# Designing against the tyrosine face of a bacterial response regulator

An exposed tyrosine on a surface helix is the landmark of this site, and much of the binder is arranged around its ring. The target is a response regulator from *Holdemania massiliensis*, possibly one domain of a longer protein. Response regulators are bacterial signalling proteins, typically switched by phosphorylation of an aspartate. The binder is a 63-residue helical minibinder. Everything below, structures and binding changes alike, comes from computer prediction; nothing was measured at the bench.

Target sequence: MMIRIMICDDQQQERKQLIRDVQQWCEKRTQPALIEFCENWPDLAEKIKSCKPDILIIANNGVAGLDLVTNALALMHKILWFSDLDFSLQAYRLCLSYFCKKPLTSAKVEYALDRIAEQR

Starting binder sequence: NPEVARLEREFKSAVKAGDLTEAKRVGMLLLREVQATGDSDASQKIFDMVKPELDALEEALRQ

Folding the sequences together gives this model.
């Protein structure tokens, strides 16, 4: 069964690495996946309304990331949030599926995907 | 940090007692306290401990 993974990140090099890390996670699990990306809320909102992803990864830094997460939670629930700021309390209050403080590593991305894949 | 340690013990006690309301309250205080230290690695560790425990307790009580 194919799953849809959306990656929202406005930093091009980080986004490319994040896509590669997600691809590796899918390959390890023999999981067919359609991986898409966007950079901002207008594009993300349109893509969610057109075809809701199974997993949404938000990695825009700072308050822009918080705004994206808050807006996206009105439309879906399986959201991974990576931030350069310590938003652990905010993620907790939002009942977010998972939050991780940057810097990103392949291990952190793999762990986050494992955590969200185990949730209902 | 002695306050973080105290709150962590209270959190684990609330989870063991099956008291979701208390576990949520203490979990929030614990995250707030550790976040105030500025140690983001510690914040992440606490989040990784608290979140799964609350999710499991909430699911168990829902059934």
């Amino acid at each position: 069964m194919m799953i849809r993974i959306m990656i929202c990140d406005d930093q091009q090099q980080e986004r490319k690495q994040l896509i590669r890390d997600v691809q590796q996670w899918c390959e390890k699990r023999t999981q067919p996946a359609l991986i898409e990306f966007c950079e901002n809320w207008p594009d993300l909102a349109e893509k969610i309304k057109s075809c809701k992803p199974d997993i949404l990864i938000i990695a825009n830094n700072g308050v822009a990331g918080l705004d994206l997460v808050t807006n996206a939670l009105a439309l879906m629930h399986k959201i991974l949030w990576f931030s350069d700021l310590d938003f652990s309390l905010q993620a907790y209050r939002l009942c977010l599926s998972y939050f991780c403080k940057k810097p990103l590593t392949s291990a952190k991305v793999e762990y986050a995907l494992d955590r969200i894949a185990e949730q209902r | 940090n002695p306050e973080v340690a105290r709150l962590e013990r209270e959190f684990k006690s609330a989870v063991k007692a099956g008291d979701l309301t208390e576990a949520k309250r203490v979990g929030m205080l614990l995250l707030r306290e550790v976040q105030a230290t500025g140690d983001s690695d510690a914040s992440q560790k606490i989040f990784d401990m608290v979140k799964p425990e609350l999710d499991a307790l909430e699911e168990a009580l829902r059934q």

The landmark is target Tyr92. Around it lie the rest of its helix (Ser88 to Arg93), a strand running from Tyr98 to Lys101, and a more distant patch that includes Arg115. In the starting model, binder helix 2 brings Met28 and Leu31 onto Tyr92, while the backbone at Lys24 hydrogen-bonds to the same residue. Also on helix 2, Gln35 hydrogen-bonds to Gln90 and to the backbone of Asp86.

Helix 3 supplies the other half. Phe47 spreads across Ser88, Ala91, Tyr92, Tyr98 and Phe99, with Val50 and Leu54 adding nonpolar contact to Tyr92. Gln44 hydrogen-bonds to the strand backbone at Phe99 and Lys101, Ser43 to Asp86, and Asp48 to Tyr98.

## 1. p.Leu31Trp/p.Gln44Met/p.Leu54Met

p.Leu31Trp/p.Gln44Met/p.Leu54Met was evaluated for its effect on binding to the target, and the predicted call is strongly unfavorable. The starting design stays the best design so far. Leu31 and Leu54 both rest against target Tyr92, while Gln44 holds the strand backbone at Phe99 and Lys101 and touches Cys100. With all three replaced, the model no longer settles on a trustworthy arrangement, so there are no new contacts to read. Methionine's side chain cannot replace glutamine's hydrogen bonds, which may contribute, but this candidate cannot divide the blame.

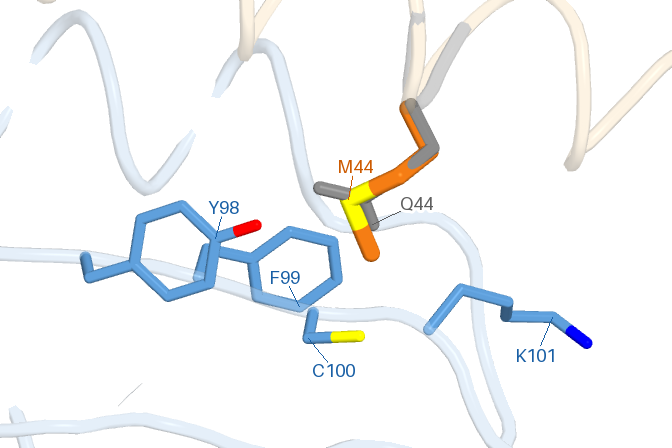
Close-up of p.Gln44Met near target Tyr98, Phe99, Cys100 and Lys101, with the old side chain gray, the new one orange and target residues blue; the variant is laid onto the earlier design's pose. Throughout, dashed lines are the polar contacts of just the one model drawn; some don't hold up in repeat predictions, and the text doesn't count them.

## 2. p.Gln44Met

Note re p.Gln44Met: it is predicted to weaken affinity for the target, by a plain margin. The best design so far is unchanged. This candidate isolates one mutation from the previous set. Gln44 sits on helix 3 beside the target strand, where its side chain hydrogen-bonds to the backbone of Phe99 and Lys101. Methionine is similar in length but has no amide, so the likely cost is the loss of those bonds. The interface is again not modelled with confidence, so that remains an inference.

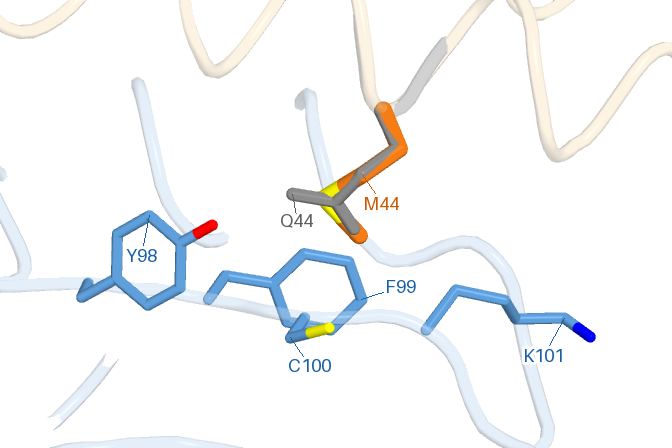
Close-up of p.Gln44Met near target Tyr98, Phe99, Cys100 and Lys101, with the variant laid onto the earlier design's pose.

## 3. p.Gln44Pro/p.Phe47Gln/p.Val50Ile

Swap in p.Gln44Pro/p.Phe47Gln/p.Val50Ile and the binder ends up, by prediction, a much weaker binder. The best design so far keeps its place. All three positions are on helix 3: Gln44 bonds to the strand, Phe47 covers a broad patch from Ser88 to Phe99, and Val50 touches Tyr92. The variant gives no reliable picture of the interface. Glutamine at position 47 swaps an aromatic ring for a polar chain on a largely nonpolar patch, a plausible source of trouble, though the three effects cannot be separated.

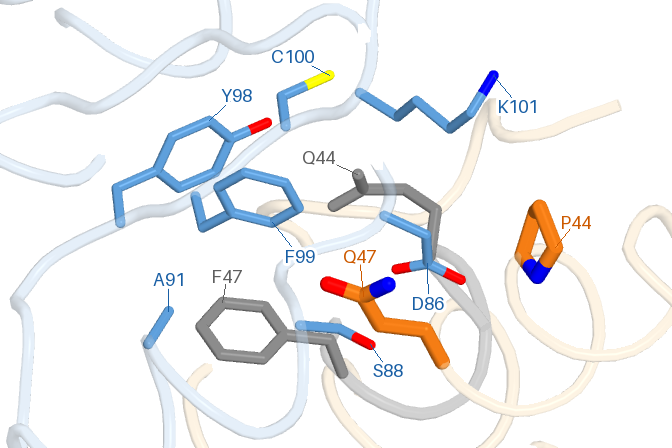
Close-up of p.Phe47Gln and p.Gln44Pro with target Asp86, Ser88, Ala91, Tyr98, Phe99, Cys100 and Lys101.

## 4. p.Gln35Tyr/p.Ser43Tyr/p.Phe47Met

p.Gln35Tyr/p.Ser43Tyr/p.Phe47Met is predicted to be highly unfavorable for binding, and the best design so far stands. Gln35 and Ser43 both hydrogen-bond at target Asp86, one to its backbone and the other to the residue itself, and Gln35 also reaches Gln90. Phe47 is the broad aromatic contact described above. No dependable interface emerges from the variant. Two tyrosines are far bulkier than the glutamine and serine they replace, so crowding around Asp86 is a reasonable guess, but the loss of Phe47's ring could matter as much.

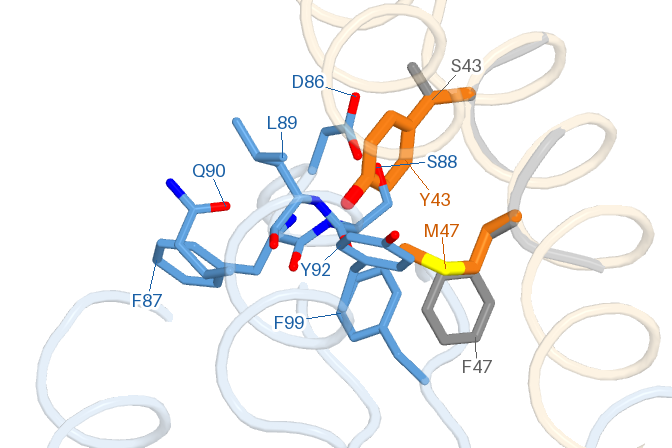
Close-up of p.Phe47Met and p.Ser43Tyr with target Asp86, Phe87, Ser88, Leu89, Gln90, Tyr92 and Phe99, the variant laid onto the earlier design's pose.

## 5. p.Ala23Phe

The p.Ala23Phe variant binds the target about equally, probably, so the mutation is not carried forward. Ala23 is on helix 2, at the margin of the contact with target Tyr92. Phenylalanine is much larger, yet in the model it makes no more than the same glancing contact. Meanwhile the backbone hydrogen bond from neighbouring Lys24 to Tyr92 disappears. Losing that bond without a visible penalty is not something the contacts explain.

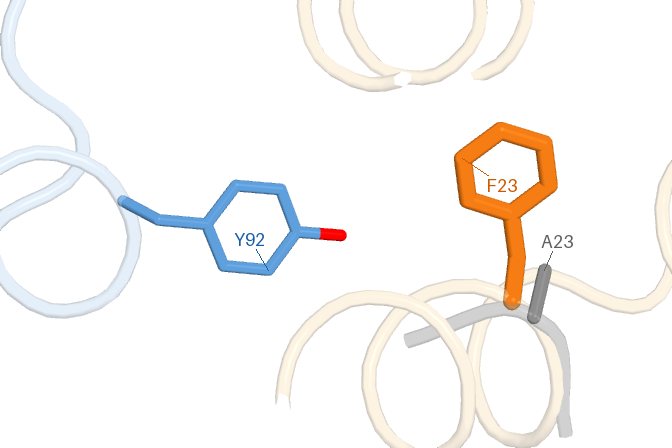
Close-up of p.Ala23Phe near target Tyr92.

## 6. p.Arg32Pro

Change: p.Arg32Pro. Predicted effect on the binder's hold on the target: tighter, by a plain margin. Pro32 is carried forward in the new best design so far. Arg32, on helix 2, lies against target Leu89 but also brings its positive charge near the target's Arg93. Proline keeps the Leu89 contact and carries no charge, so relief of that repulsion may account for the gain. There is a small loss nearby, where Gln35 no longer rests against Asp86.

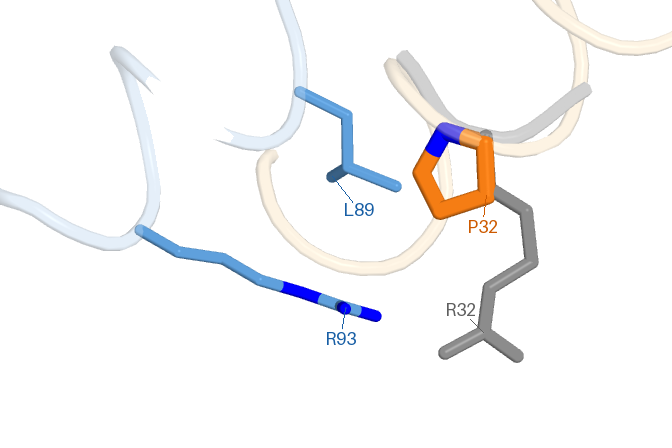
Close-up of p.Arg32Pro near target Leu89 and Arg93.

## 7. p.Gln35Asn/p.Phe47Tyr/p.Val50Asp

p.Gln35Asn/p.Phe47Tyr/p.Val50Asp was evaluated for its effect on binding to the target, and the expected result is strongly unfavorable. The Pro32 design remains the best design so far. Gln35 bonds to the backbone of Asp86, Phe47 covers the central patch, and Val50 sits on Tyr92. The modelled interface is too uncertain to show what replaces these contacts. Aspartate at position 50 would put a negative charge where a nonpolar side chain met an aromatic ring, which is one likely problem; the shorter asparagine may be another.

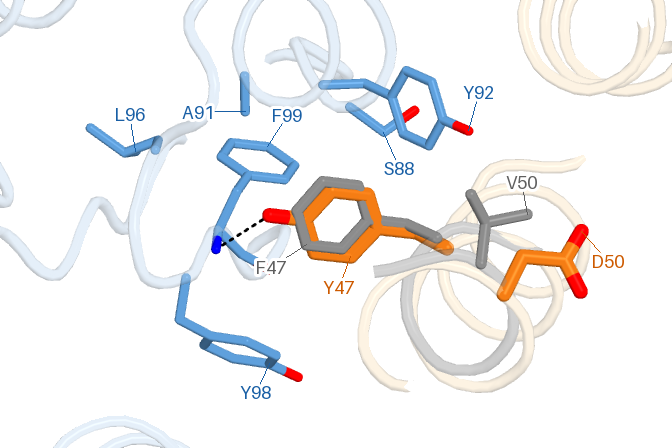
Close-up of p.Phe47Tyr and p.Val50Asp with target Ser88, Ala91, Tyr92, Leu96, Tyr98 and Phe99.

## 8. p.Arg62His

Note re p.Arg62His: it is predicted to leave affinity for the target as is. The best design so far does not change. Position 62 is near the end of helix 3, in the neighbourhood of target Arg120. In the current best model Arg62 has no lasting contact with the target, and neither does the histidine that replaces it. With no interaction made or broken, a flat result is what one would expect.

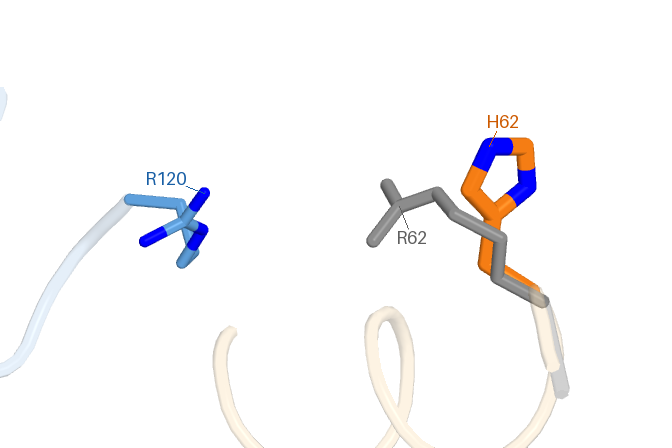
Close-up of p.Arg62His near target Arg120.

## 9. p.Lys51Met

Swap in p.Lys51Met and the binder ends up a much stronger binder, according to the prediction. Met51 joins Pro32 in the best design so far. Lys51, on helix 3, touches target Ser97; methionine keeps that contact and also reaches Tyr92. An uncharged, flexible, nonpolar side chain probably suits the tyrosine ring better than lysine does.

The surroundings shift too. Binder Phe47 and Asp55 both pick up Ser97, the latter through a hydrogen bond, while Phe47 and Asp48 let go of Tyr98. The gain therefore comes with a rearrangement, not just one added contact.

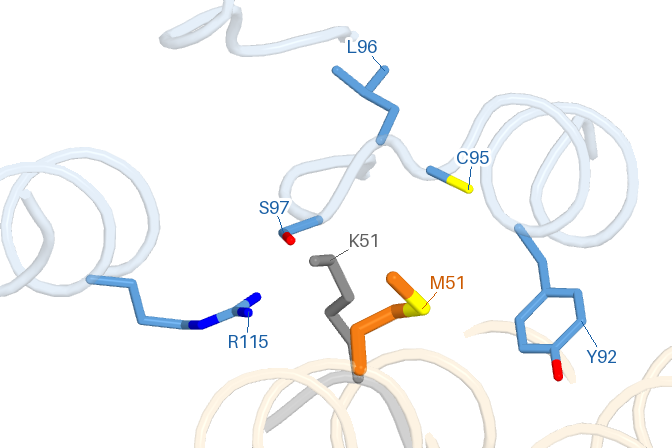
Close-up of p.Lys51Met with target Tyr92, Cys95, Leu96, Ser97 and Arg115.

## 10. p.Ser43Asn/p.Met51Val/p.Asp55Ser

p.Ser43Asn/p.Met51Val/p.Asp55Ser is, by prediction, very unfavorable for binding. The best design so far is kept, with Pro32 and Met51. Ser43 hydrogen-bonds to target Asp86, Met51 touches Tyr92 and Ser97, and Asp55 hydrogen-bonds to Ser97. None of these can be followed into the variant, whose interface is not confidently modelled. Valine is shorter than methionine and may not reach as far, but the other two changes are equally open to suspicion.

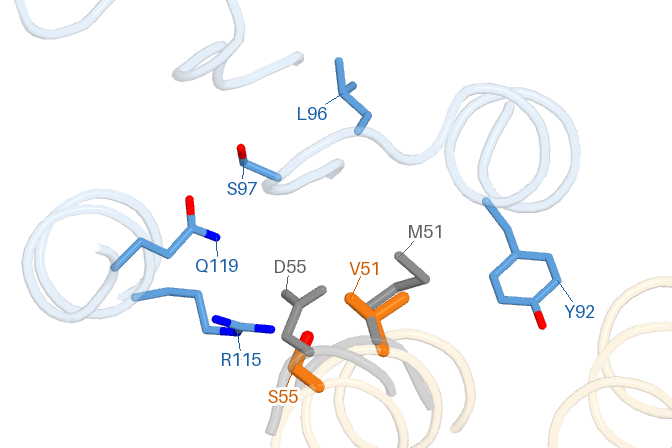
Close-up of p.Met51Val and p.Asp55Ser with target Tyr92, Leu96, Ser97, Arg115 and Gln119.

## 11. p.Gly27Ala

The p.Gly27Ala variant binds the target worse, probably, and by a plain margin. The best design so far stands. Gly27 is on helix 2, where it only grazes target Tyr92. Alanine makes fuller contact with the ring, and binder Ser43 gains a hydrogen bond to Ser88, yet Val50 loses its hold on Tyr92. The extra methyl group may be crowding a spot that was already close-fitting, so that one new contact displaces another.

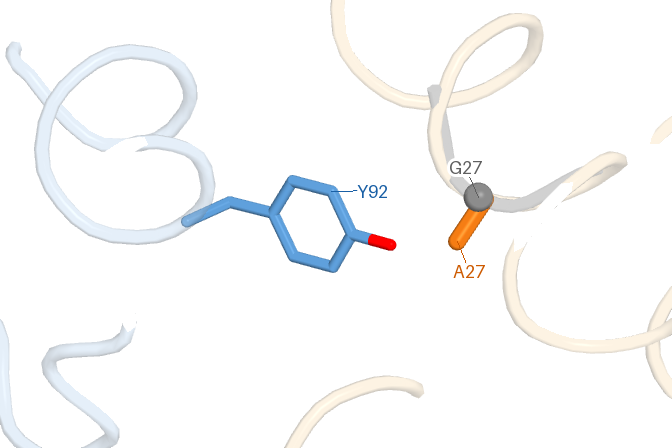
Close-up of p.Gly27Ala near target Tyr92.

## 12. p.Pro32Arg/p.Phe47Tyr/p.Pro52Ala

Change: p.Pro32Arg/p.Phe47Tyr/p.Pro52Ala. Predicted effect on the binder's hold on the target: tighter, by a plain margin. All three mutations are carried forward, so the best design so far has Arg32 again, with Tyr47, Met51 and Ala52.

Arg32 still lies on target Leu89. Tyr47 retains an aromatic ring against Ser88, Tyr92 and Phe99, regains Tyr98, and adds a hydrogen bond to the backbone of Phe99, though it gives up Ala91 and Ser97. Ala52 has only a light touch on Arg115, where Pro52 made firmer contact. Elsewhere Gln35 recovers Asp86 and Gln90, and Asp48 its bond to Tyr98, while Met51 and Asp55 loosen from Ser97.

The tyrosine's added polar group may help, but the three mutations arrive together and none can claim the gain.

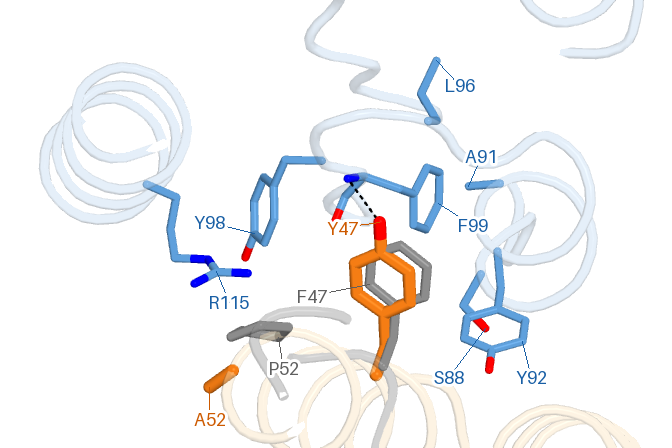
Close-up of p.Phe47Tyr and p.Pro52Ala with target Ser88, Ala91, Tyr92, Leu96, Tyr98, Phe99 and Arg115.

## 13. p.Met51Gln

p.Met51Gln was evaluated for its effect on binding to the target, and the modelled outcome is plainly unfavorable. Met51 stays in the best design so far. In this design it lies loosely among target Tyr92, Leu96, Ser97 and Arg115. Glutamine gains a hydrogen bond to the backbone of Leu96, but loses those light contacts. The new bond evidently does not compensate, perhaps because a polar side chain is costlier to bury here than a nonpolar one.

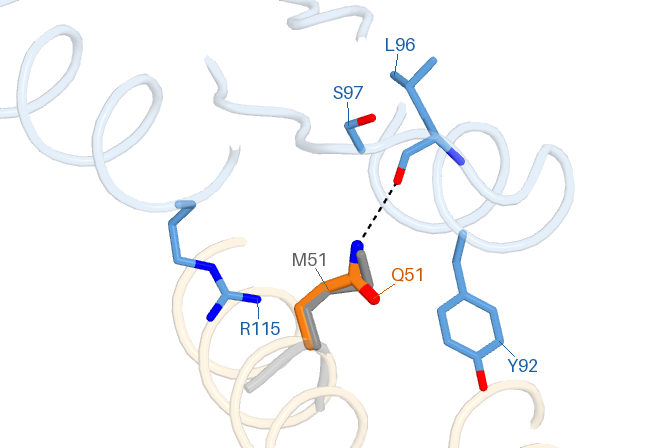
Close-up of p.Met51Gln with target Tyr92, Leu96, Ser97 and Arg115.

## 14. p.Asp55Glu

Note re p.Asp55Glu: predicted affinity for the target stays as it is. The best design so far keeps Asp55. This helix 3 residue forms a salt bridge with target Arg115. Glutamate has the same charge and one more carbon, and it preserves the salt bridge while adding a hydrogen bond to Gln119. That extra bond brings no visible benefit, and the contacts alone do not say why.

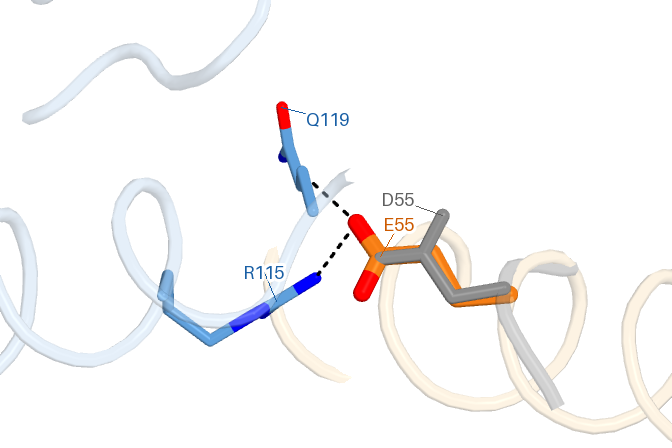
Close-up of p.Asp55Glu near target Arg115 and Gln119.

## 15. p.Asp48Trp/p.Met51Asp/p.Glu59Tyr

Swap in p.Asp48Trp/p.Met51Asp/p.Glu59Tyr and the binder ends up a far weaker binder in the prediction. The best design so far is unchanged. Asp48 hydrogen-bonds to target Tyr98, Met51 makes its loose nonpolar contacts, and Glu59 has no steady partner. The variant's interface cannot be read with confidence. Tryptophan cannot replace aspartate's charge, and aspartate at position 51 introduces charge where a nonpolar side chain sat; either could hurt, and the set does not tell them apart.

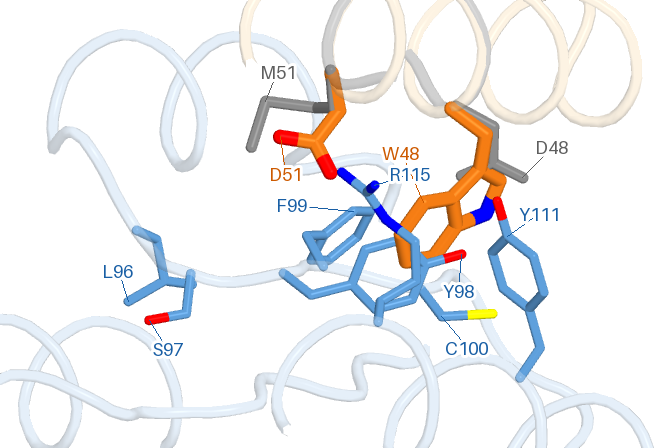
Close-up of p.Met51Asp and p.Asp48Trp with target Leu96, Ser97, Tyr98, Phe99, Cys100, Tyr111 and Arg115, the variant laid onto the earlier design's pose.

## 16. p.Ala23Lys/p.Gln35Leu/p.Ala52Phe

p.Ala23Lys/p.Gln35Leu/p.Ala52Phe is predicted to be very unfavorable for binding, so the best design so far holds. Ala23 and Ala52 have only slight contact, with target Tyr92 and Arg115 respectively. Gln35 does more, bonding to Gln90 and the backbone of Asp86. Leucine has no polar group to make those bonds, which is the clearest candidate for the loss. Still, the variant yields no reliable interface, and the large phenylalanine at position 52 may also interfere.

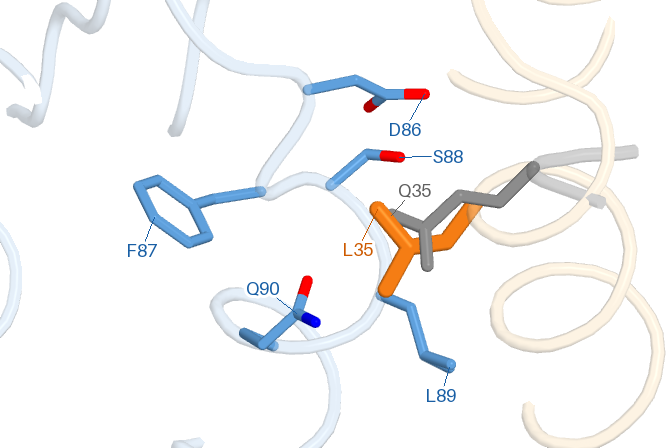
Close-up of p.Gln35Leu with target Asp86, Phe87, Ser88, Leu89 and Gln90, the variant laid onto the earlier design's pose.

## 17. p.Ala23Lys/p.Lys24Arg/p.Leu54Asn

The p.Ala23Lys/p.Lys24Arg/p.Leu54Asn variant binds the target much worse, probably. The best design so far is retained. Here the new contacts can be read. Lys23 grazes target Tyr92 just as Ala23 did. At position 24 a backbone hydrogen bond to Tyr92 gives way to side-chain bonds from arginine to the backbone of Tyr92 and Arg93. Leu31 also gains Leu89. The visible loss is at position 54, where asparagine hardly meets Tyr92. A polar side chain in place of leucine may explain the drop, though the mutations are not tested separately.

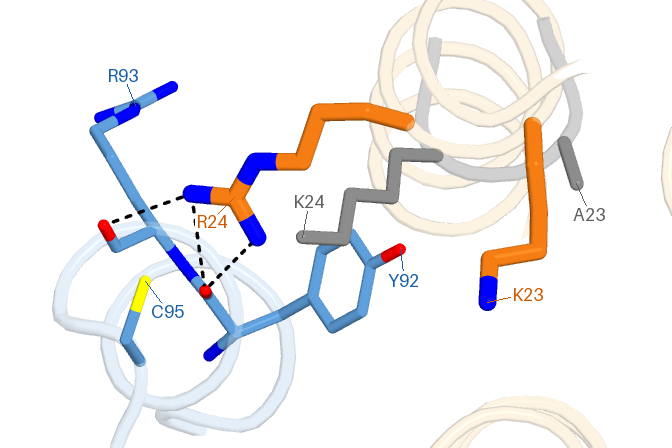
Close-up of p.Lys24Arg and p.Ala23Lys with target Tyr92, Arg93 and Cys95.

## 18. p.Leu31Phe

Change: p.Leu31Phe. Predicted effect on the binder's hold on the target: much looser. Leu31 stays in the best design so far. On paper the phenylalanine does well, touching target Leu89 as well as Tyr92, and binder Met51 moves onto Tyr92 too. Against that, Gln35 loses its hydrogen bond to Gln90 and Val50 comes away from Tyr92. The bulkier ring may be pushing its neighbours out of place, although the size of the drop exceeds what these contacts would suggest.

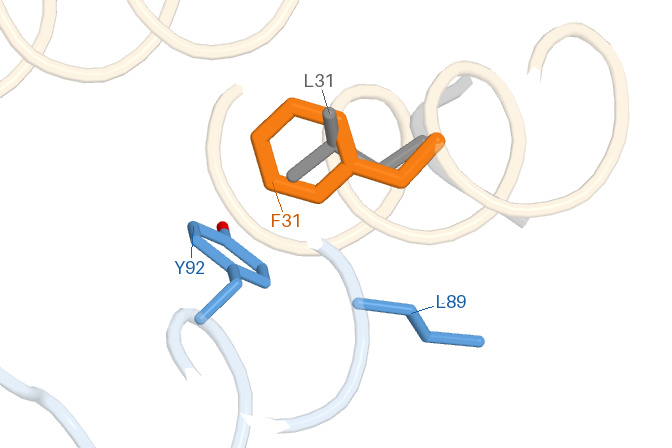
Close-up of p.Leu31Phe near target Leu89 and Tyr92.

## 19. p.Asp55Tyr

p.Asp55Tyr was evaluated for its effect on binding to the target, and the predicted call is neutral. The mutation is not carried forward. Tyrosine gives up the salt bridge with target Arg115, but lies against Glu118 and hydrogen-bonds to its backbone. Binder Ser43 also gains a hydrogen bond to Ser88. One set of contacts appears to stand in for the other, leaving the overall balance where it was.

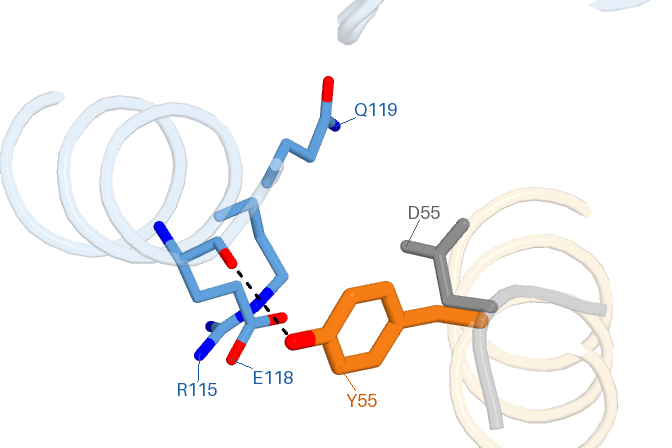
Close-up of p.Asp55Tyr with target Arg115, Glu118 and Gln119.

## The best design overall

The best design overall is the one reached with p.Pro32Arg/p.Phe47Tyr/p.Pro52Ala. Relative to the starting sequence it carries p.Phe47Tyr/p.Lys51Met/p.Pro52Ala, with position 32 back to arginine, and it is predicted to bind far better than the start.

Final binder sequence: NPEVARLEREFKSAVKAGDLTEAKRVGMLLLREVQATGDSDASQKIYDMVMAELDALEEALRQ

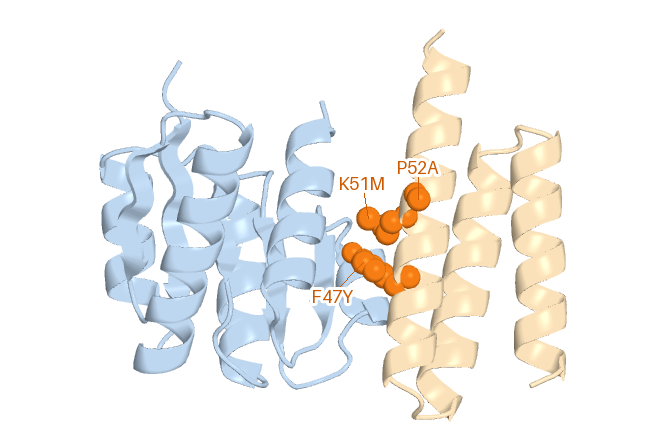
The whole final complex, with the target pale blue, the binder pale orange, and the side chains that differ from the start shown as orange spheres.

## What this target wants from a binder

The predictions favor a nonpolar surround for target Tyr92, built from Met28, Leu31, Val50 and Leu54. Leu31 has the firmest support, since phenylalanine alone does much worse there. Replacements at 50 and 54 fail only in groups, so the case for those residues is more tentative. Gly27 is best left small: even alanine costs affinity in the model.

Position 47 appears to want an aromatic ring. Phenylalanine and tyrosine both occur in successful designs, while glutamine and methionine appear only in failed sets. Tyrosine also appears in one failed set, so its own contribution is unproven. Position 51 favors methionine over both lysine and glutamine, each compared directly.

Along the edges, the target asks for polar side chains. Gln44 matters for the strand backbone, and losing its amide is harmful even as a single change. Gln35, Ser43 and Asp48 look worth keeping for their hydrogen bonds to Asp86, Gln90 and Tyr98, though they were altered only in combinations.

Other positions are forgiving. Position 55 accepts aspartate, glutamate or tyrosine, position 62 accepts arginine or histidine, and position 23 tolerates phenylalanine. Position 32 works as proline or arginine, in different backgrounds. What the predictions advise against is added bulk close to Tyr92 at positions 27 and 31, polar groups in place of Met51, and the loss of Gln44's hydrogen bonds. A new contact is not a gain in itself: several candidates add one and still come out no better, or worse.